# Mutating a nanobody against the cyclophilin-like protein TM1367

The target was a bacterial cyclophilin TM1367-like domain-containing protein.

Target sequence: MSVREIQIKIKNIIVDAQLNETKTAEAIWQKLPIKSTVKTWGEEIYFSIPVKEELENPVEVVKLGDLGYWPPGEAFCIFFGKTPVSTNSEIKPASAVTIVGKIKGPLDLFKNIFDGEEIIIDKK

Starting nanobody, numbered sequentially along the chain: QVQLQESGGGLVQAGSSLRLACAATGSTSGISVMGWYRQAPGKQRGMVAIILSDGSTRYADSVKGRFTISRDNAKNTVYLQMNSLKPEDTATYYCHALVLREGGDDGGRHQYWGQGTQVTVSS

Co-folded model of the target and the binder:
Amino acid sequence: MSVREIQIKIKNIIVDAQLNETKTAEAIWQKLPIKSTVKTWGEEIYFSIPVKEELENPVEVVKLGDLGYWPPGEAFCIFFGKTPVSTNSEIKPASAVTIVGKIKGPLDLFKNIFDGEEIIIDKK
Amino acid sequence: QVQLQESGGGLVQAGSSLRLACAATGSTSGISVMGWYRQAPGKQRGMVAIILSDGSTRYADSVKGRFTISRDNAKNTVYLQMNSLKPEDTATYYCHALVLREGGDDGGRHQYWGQGTQVTVSS
Repeated sequence: MSVREIQIKIKNIIVDAQLNETKTAEAIWQKLPIKSTVKTWGEEIYFSIPVKEELENPVEVVKLGDLGYWPPGEAFCIFFGKTPVSTNSEIKPASAVTIVGKIKGPLDLFKNIFDGEEIIIDKK
Repeated sequence: QVQLQESGGGLVQAGSSLRLACAATGSTSGISVMGWYRQAPGKQRGMVAIILSDGSTRYADSVKGRFTISRDNAKNTVYLQMNSLKPEDTATYYCHALVLREGGDDGGRHQYWGQGTQVTVSS
């Protein structure tokens, strides 16, 4: 089984992550490297990617460090804390997402990222 | 496009009540979340209360039990009833709406803000 290790580069931050075995994660892998411009939404970073996929095993609750794909924005999502619609116990995306992977590093590094920052994701 | 118009702010004494209103006009059928944020001098803008399309609500811990958000769907208007006001509630209050829309050139999450209404609570 191949392991899909990626790096996420934004400002002076480089963070390791791993894509999972979903069809959506495969589609993302085939498009790397991806360069985009981030938007933030509470403790979520998201950005458009050149991947168009329907939801796959959709979830409405995510875990810290999850990577998601959000079809309405064709967006790659990084969940590093609570979003504006989260409850005290659950991190909730804007609407259902496909989980495509997980961050393999410290999440606090994302807390200083603001709208408009350039982001690059690439194979490790 | 969504336009948001706030009303109801003002100067009041501690312990008083105020009711803020925010009317949404334009392409309002896609609004997923409406609510109120506030910003005091020297602080970041923070959530006060939101109401989701399914009617569920969420409040900042600092206002729970004192503030109530409600919605009049016929008027596309949300209200913030603010009771037992404290000097610490002094801030500019902003109405906010989130519209989720498919298609990618804006990230699919359109955020709209009102111009803000000042609430000043004196002791």

All structures and effects on binding were computed, and none was tested by experiment.

## Step 1: Position 109

Mutating binder arginine 109 to isoleucine had a negative predicted effect. In CDR3, Arg109 had formed a salt bridge with target Glu44 while lying against target Tyr46, Trp70 and Ala94. Isoleucine lacks both the charge and the reach for that arrangement, which may explain why the variant could not be placed reliably. The starting design remained the running best.

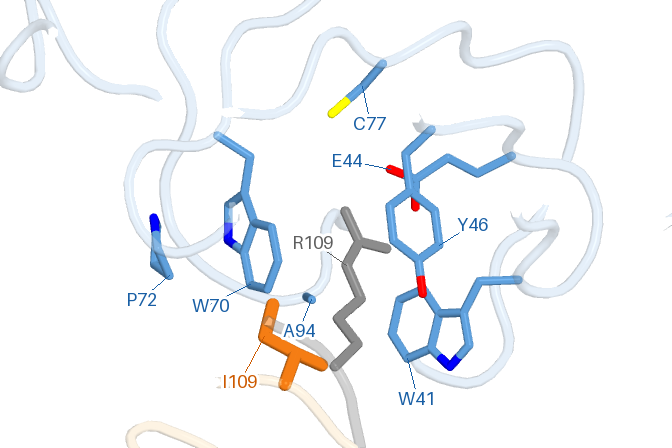
Arginine 109 to isoleucine near target Glu44, Tyr46 and Trp70, with the old side chain gray, the new one orange and target residues blue. The close-ups each come from a single predicted structure, whose polar contacts are dashed; only those that persist from model to model count as bonds in the text.

## Step 2: Positions 57 and 107

Threonine 57 to isoleucine and glycine 107 to arginine together outperformed the running best in silico, and both were kept. Position 57, in CDR2, made no consistent contact in either form. In CDR3, Gly107 had only grazed the target, whereas Arg107 formed a salt bridge with target Glu74, a plausible but unisolated source of the gain.

The pose also shifted. Binder Gln111 met target Trp41, binder Gly103 lost its backbone hydrogen bond to target Pro72, and binder Arg58 exchanged one like-charged target neighbor, Lys82, for another, Lys92.

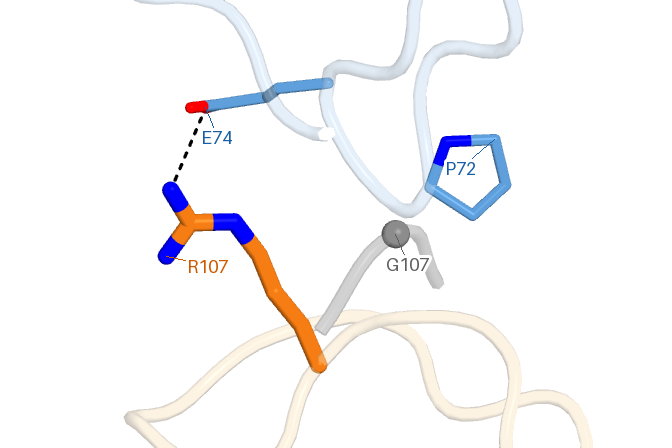
Glycine 107 to arginine, with target Pro72 and Glu74.

## Step 3: Position 101

With arginine 101 mutated to leucine, the nanobody was expected to be a weaker binder, and the mutation was dropped. This CDR3 arginine had only brushed target Pro72, yet the variant had no dependable pose. So faint a contact did not explain the loss.

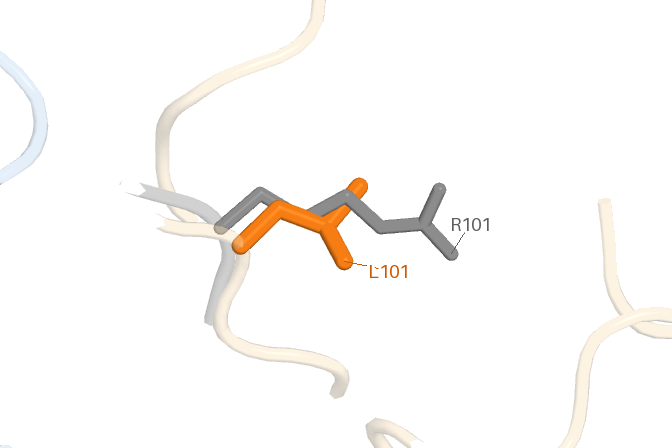
Arginine 101 to leucine, with no target residue near enough to draw.

## Step 4: Positions 58 and 98

Arginine 58 to asparagine, combined with leucine 98 to proline, underperformed in silico, and neither was retained. The binder adopted a different pose. In CDR2, Arg58 had been near target Lys92, while Asn58 just reached target Lys82. In CDR3, Leu98 had rested on target Trp41, while Pro98 met target Pro84. Losing the leucine's aromatic partner, or constraining the backbone with proline, may have outweighed any relief of charge repulsion.

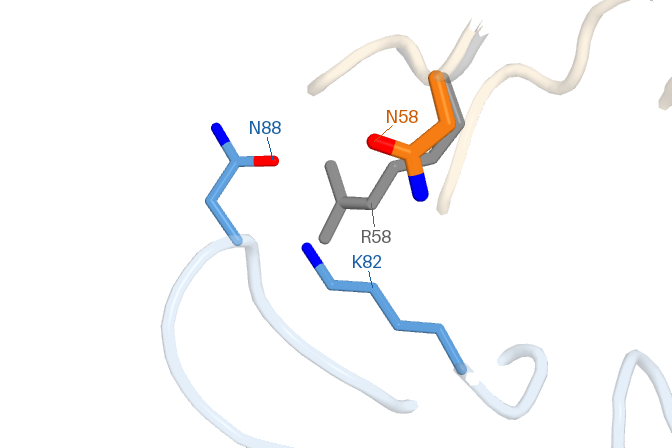
Arginine 58 to asparagine, with target Lys82 and Asn88.

## Step 5: Position 33

The predicted effect of valine 33 to glutamine was strongly negative. Val33, in CDR1, had made a hydrophobic contact with target Val85. A longer, polar side chain probably suited that spot poorly, and no reliable complex emerged. Valine stayed.

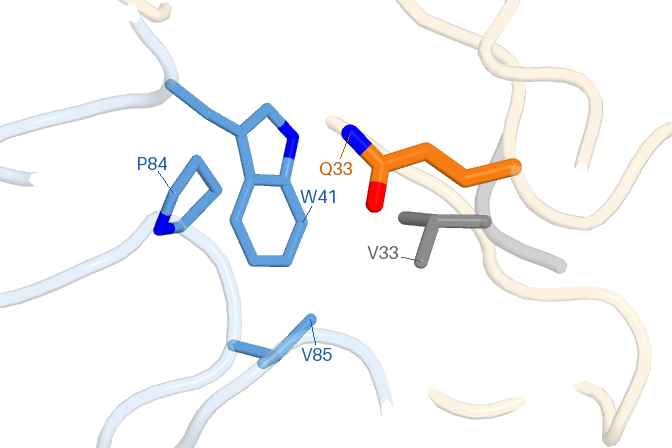
Valine 33 to glutamine, with target Trp41, Pro84 and Val85.

## Step 6: Position 101

Arginine 101 to asparagine underperformed the running best in silico and was discarded. Both side chains made only glancing contact with target Pro72, leaving the difference unexplained.

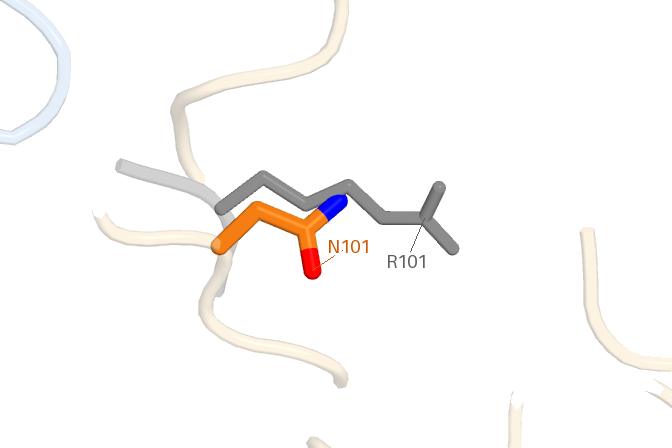
Arginine 101 to asparagine, with no target residue in drawing range.

## Step 7: Position 103

Glycine 103 to serine was expected to give a much stronger binder, and it joined the running best. Neither residue held a consistent target contact, although binder Arg58 gained a hydrogen bond to the backbone of target Val85. Serine is less flexible than glycine and may have steadied CDR3, but the contacts did not establish this.

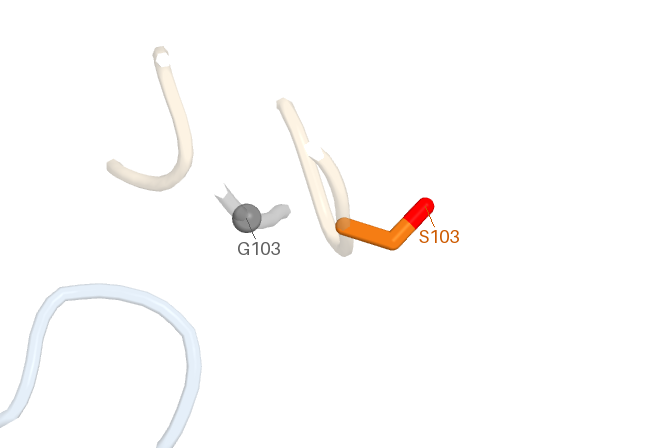
Glycine 103 to serine, with no target residue close enough to show.

## Step 8: Positions 101 and 107

Mutating arginine 101 to lysine and arginine 107 to isoleucine had a large negative predicted effect, so both arginines stayed. Lys101 lost the faint contact with target Pro72. Ile107 still touched Pro72 but gave up the salt bridge to target Glu74 and hydrogen bonds to the backbone of target Pro71 and Pro72, which a hydrocarbon side chain cannot make.

Elsewhere, binder Ile50 left target Pro84, and binder Gln111 lost a hydrogen bond to target Tyr46. New contacts, including a hydrogen bond from binder Glu102 to target Ser95, apparently did not compensate. Either mutation could have contributed.

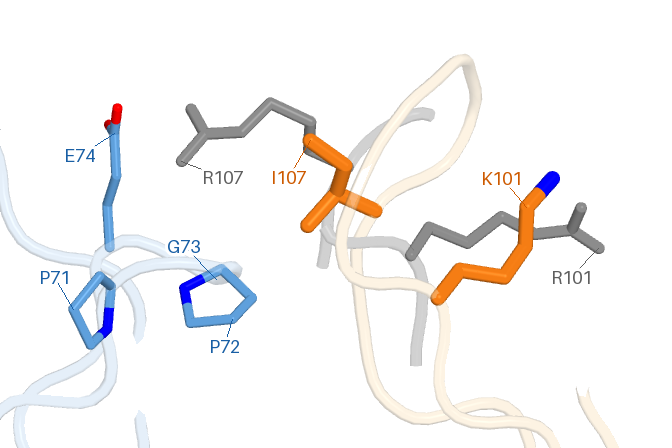
Arginine 107 to isoleucine and arginine 101 to lysine, with target Pro71, Pro72, Gly73 and Glu74.

## Step 9: Position 101

Arginine 101 to leucine, now in the design carrying Ser103, underperformed in silico by a wide margin and was rejected. The marginal contact with target Pro72 persisted. Since every replacement here had fared worse, arginine may have supported the loop's shape or charge balance in a way the contacts did not reveal.

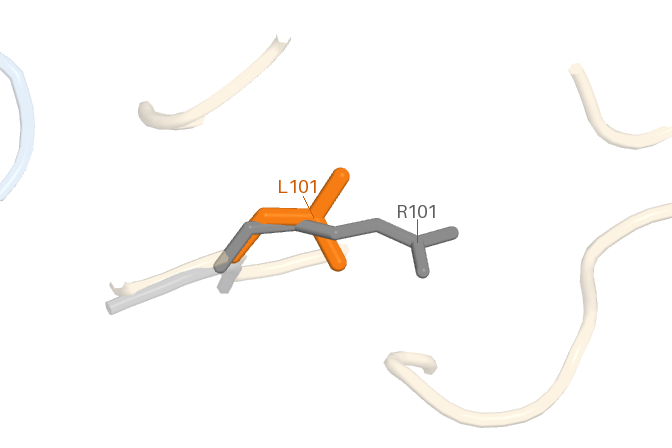
Arginine 101 to leucine, with no target residue near enough to appear.

## Step 10: Position 56

For serine 56 to glutamate, the predicted effect was positive, and the mutation was carried forward. This CDR2 position had no lasting contact with the target before or after, so no direct interaction accounted for the gain.

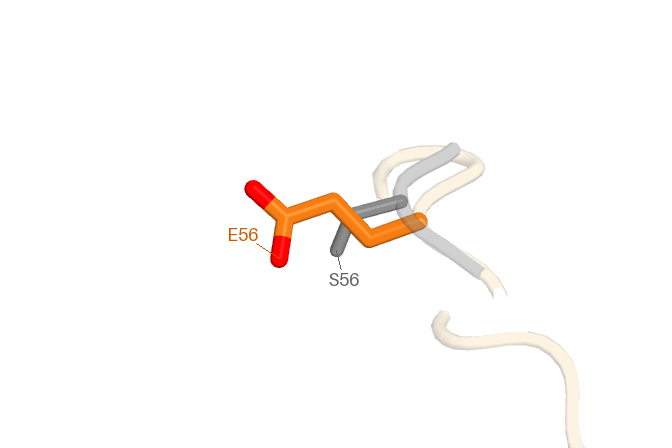
Serine 56 to glutamate, with no target residue within drawing distance.

## Step 11: Positions 108 and 109

Glycine 108 to serine with arginine 109 to glycine was expected to yield a far weaker binder, and the pair was set aside. Gly108 had skimmed target Trp70, Pro72 and Gly73. Arg109 had paired with target Glu44 and lain against target Tyr46 and Trp70. The variant had no trustworthy pose. Removing the arginine side chain was a likely cause, though serine might also have crowded the loop.

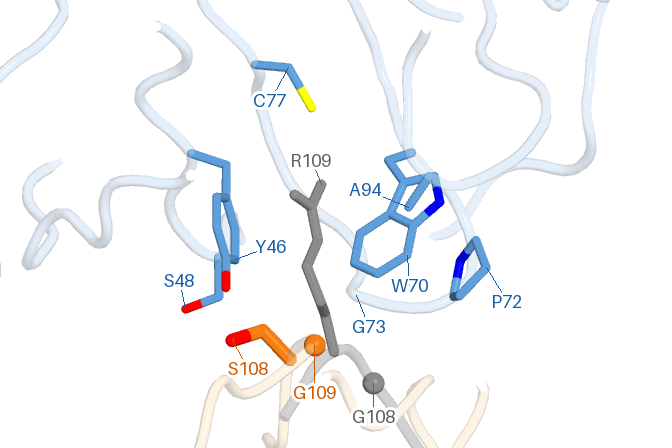
Arginine 109 to glycine and glycine 108 to serine, with target residues including Tyr46, Trp70, Pro72 and Gly73.

## Step 12: Positions 57 and 110

Reverting isoleucine 57 to threonine while mutating histidine 110 to tyrosine outperformed the running best in silico, and both were adopted. Neither position, the first in CDR2 and the second in CDR3, consistently touched the target in either form. The gain therefore had no visible explanation and could not be assigned to one mutation.

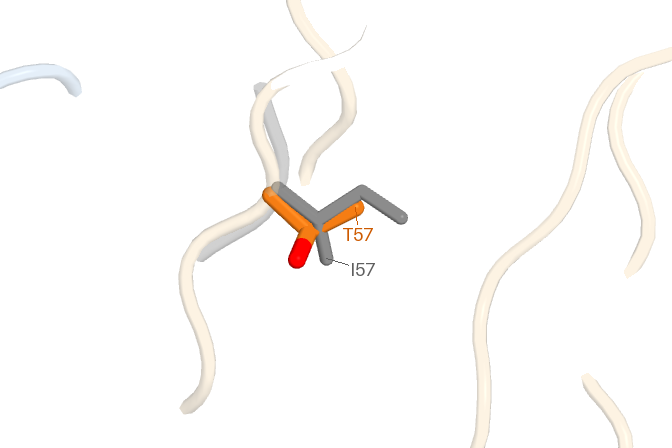
Isoleucine 57 to threonine, with no target residue close enough to draw.

## Step 13: Position 109

Arginine 109 to methionine had a strongly negative predicted effect and was not kept. Methionine preserved the contacts with target Tyr46 and Trp70 and added target Trp41, but lost the salt bridge to target Glu44. Together with the isoleucine and glycine variants, this suggested that the site needed a positive charge and that hydrophobic contact was no substitute.

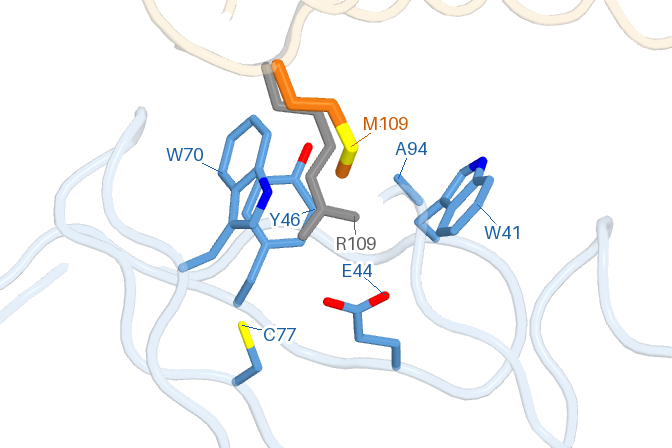
Arginine 109 to methionine, with target residues including Trp41, Glu44, Tyr46 and Trp70.

## Step 14: Positions 56 and 107

Two reversions, glutamate 56 to serine and arginine 107 to glycine, greatly underperformed in silico, leaving the running best unchanged. Glu56 had made no regular contact. Arg107, despite nearby target Lys52, had rested against target Pro72, hydrogen-bonded to its backbone and paired with target Glu74. Losing these interactions may explain why the variant could not be positioned with confidence, although the change at 56 could have shared the blame.

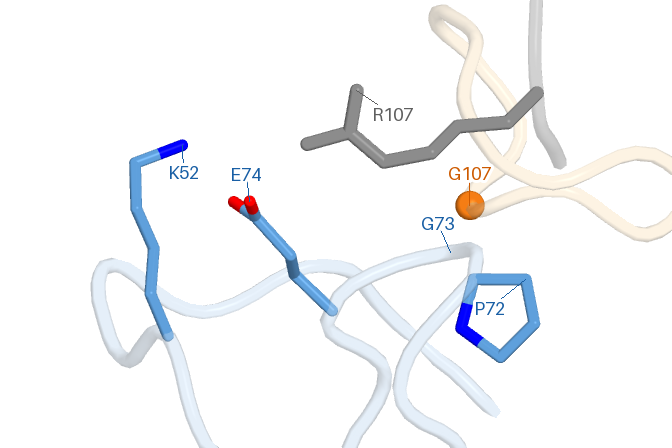
Arginine 107 to glycine, with target Lys52, Pro72, Gly73 and Glu74.

## Step 15: Positions 50 and 52

With isoleucine 50 to arginine and leucine 52 to glutamate, the nanobody was expected to be a much weaker binder, and both mutations were discarded. These CDR2 residues had covered target Val85, with Ile50 also reaching target Pro84. The variant had no reliable pose, probably because charged groups are costly to bury against a nonpolar patch.

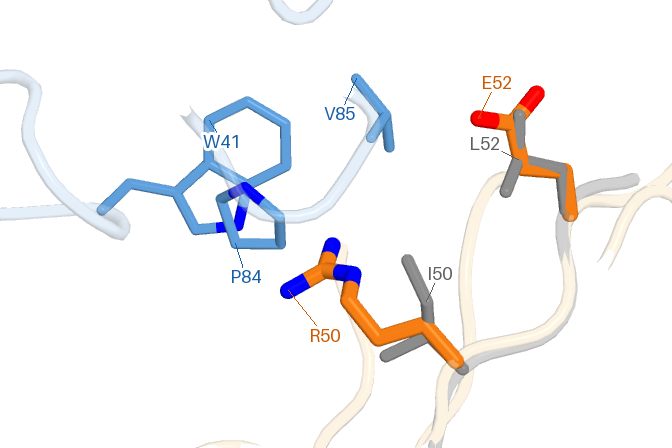
Isoleucine 50 to arginine and leucine 52 to glutamate, with target Trp41, Pro84 and Val85.

## The final design and the target's preferences

The best design overall came from step 12. It carried Glu56, Ser103, Arg107 and Tyr110, had a confidently modeled interface, and far outperformed the starting nanobody in silico.

Final sequence: QVQLQESGGGLVQAGSSLRLACAATGSTSGISVMGWYRQAPGKQRGMVAIILSDGETRYADSVKGRFTISRDNAKNTVYLQMNSLKPEDTATYYCHALVLRESGDDRGRYQYWGQGTQVTVSS

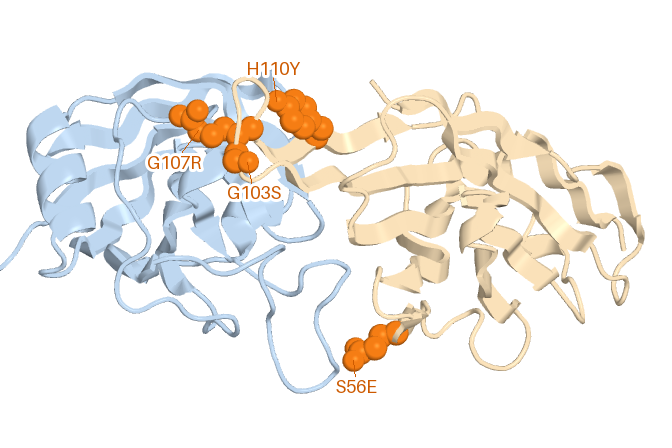
The final complex, with the target pale blue, the binder pale orange and side chains that differ from the start as orange spheres.

The predictions favored long, positive side chains facing the target's two interface glutamates: binder Arg109 at Glu44, beside Tyr46 and Trp70, and binder Arg107 at Glu74, beside Pro72. They also favored nonpolar binder residues at 33, 50 and 52 around target Val85.

The modeled interface drew further support from binder Leu98 on target Trp41, and binder Leu100 on target Trp70 and Ala94. Binder Arg58 hydrogen-bonded to the backbone of target Val85 and Ser86, and binder Gln111 to target Tyr46 and the Thr40 backbone. With little or no direct contact, Arg101, Ser103 and Glu56 were also preferred in the binder.

The predictions argued against uncharged residues at binder 109, against replacing Arg101 and, from paired mutations only, against giving up Arg107. They likewise disfavored polar or charged side chains on the target's Val85 patch.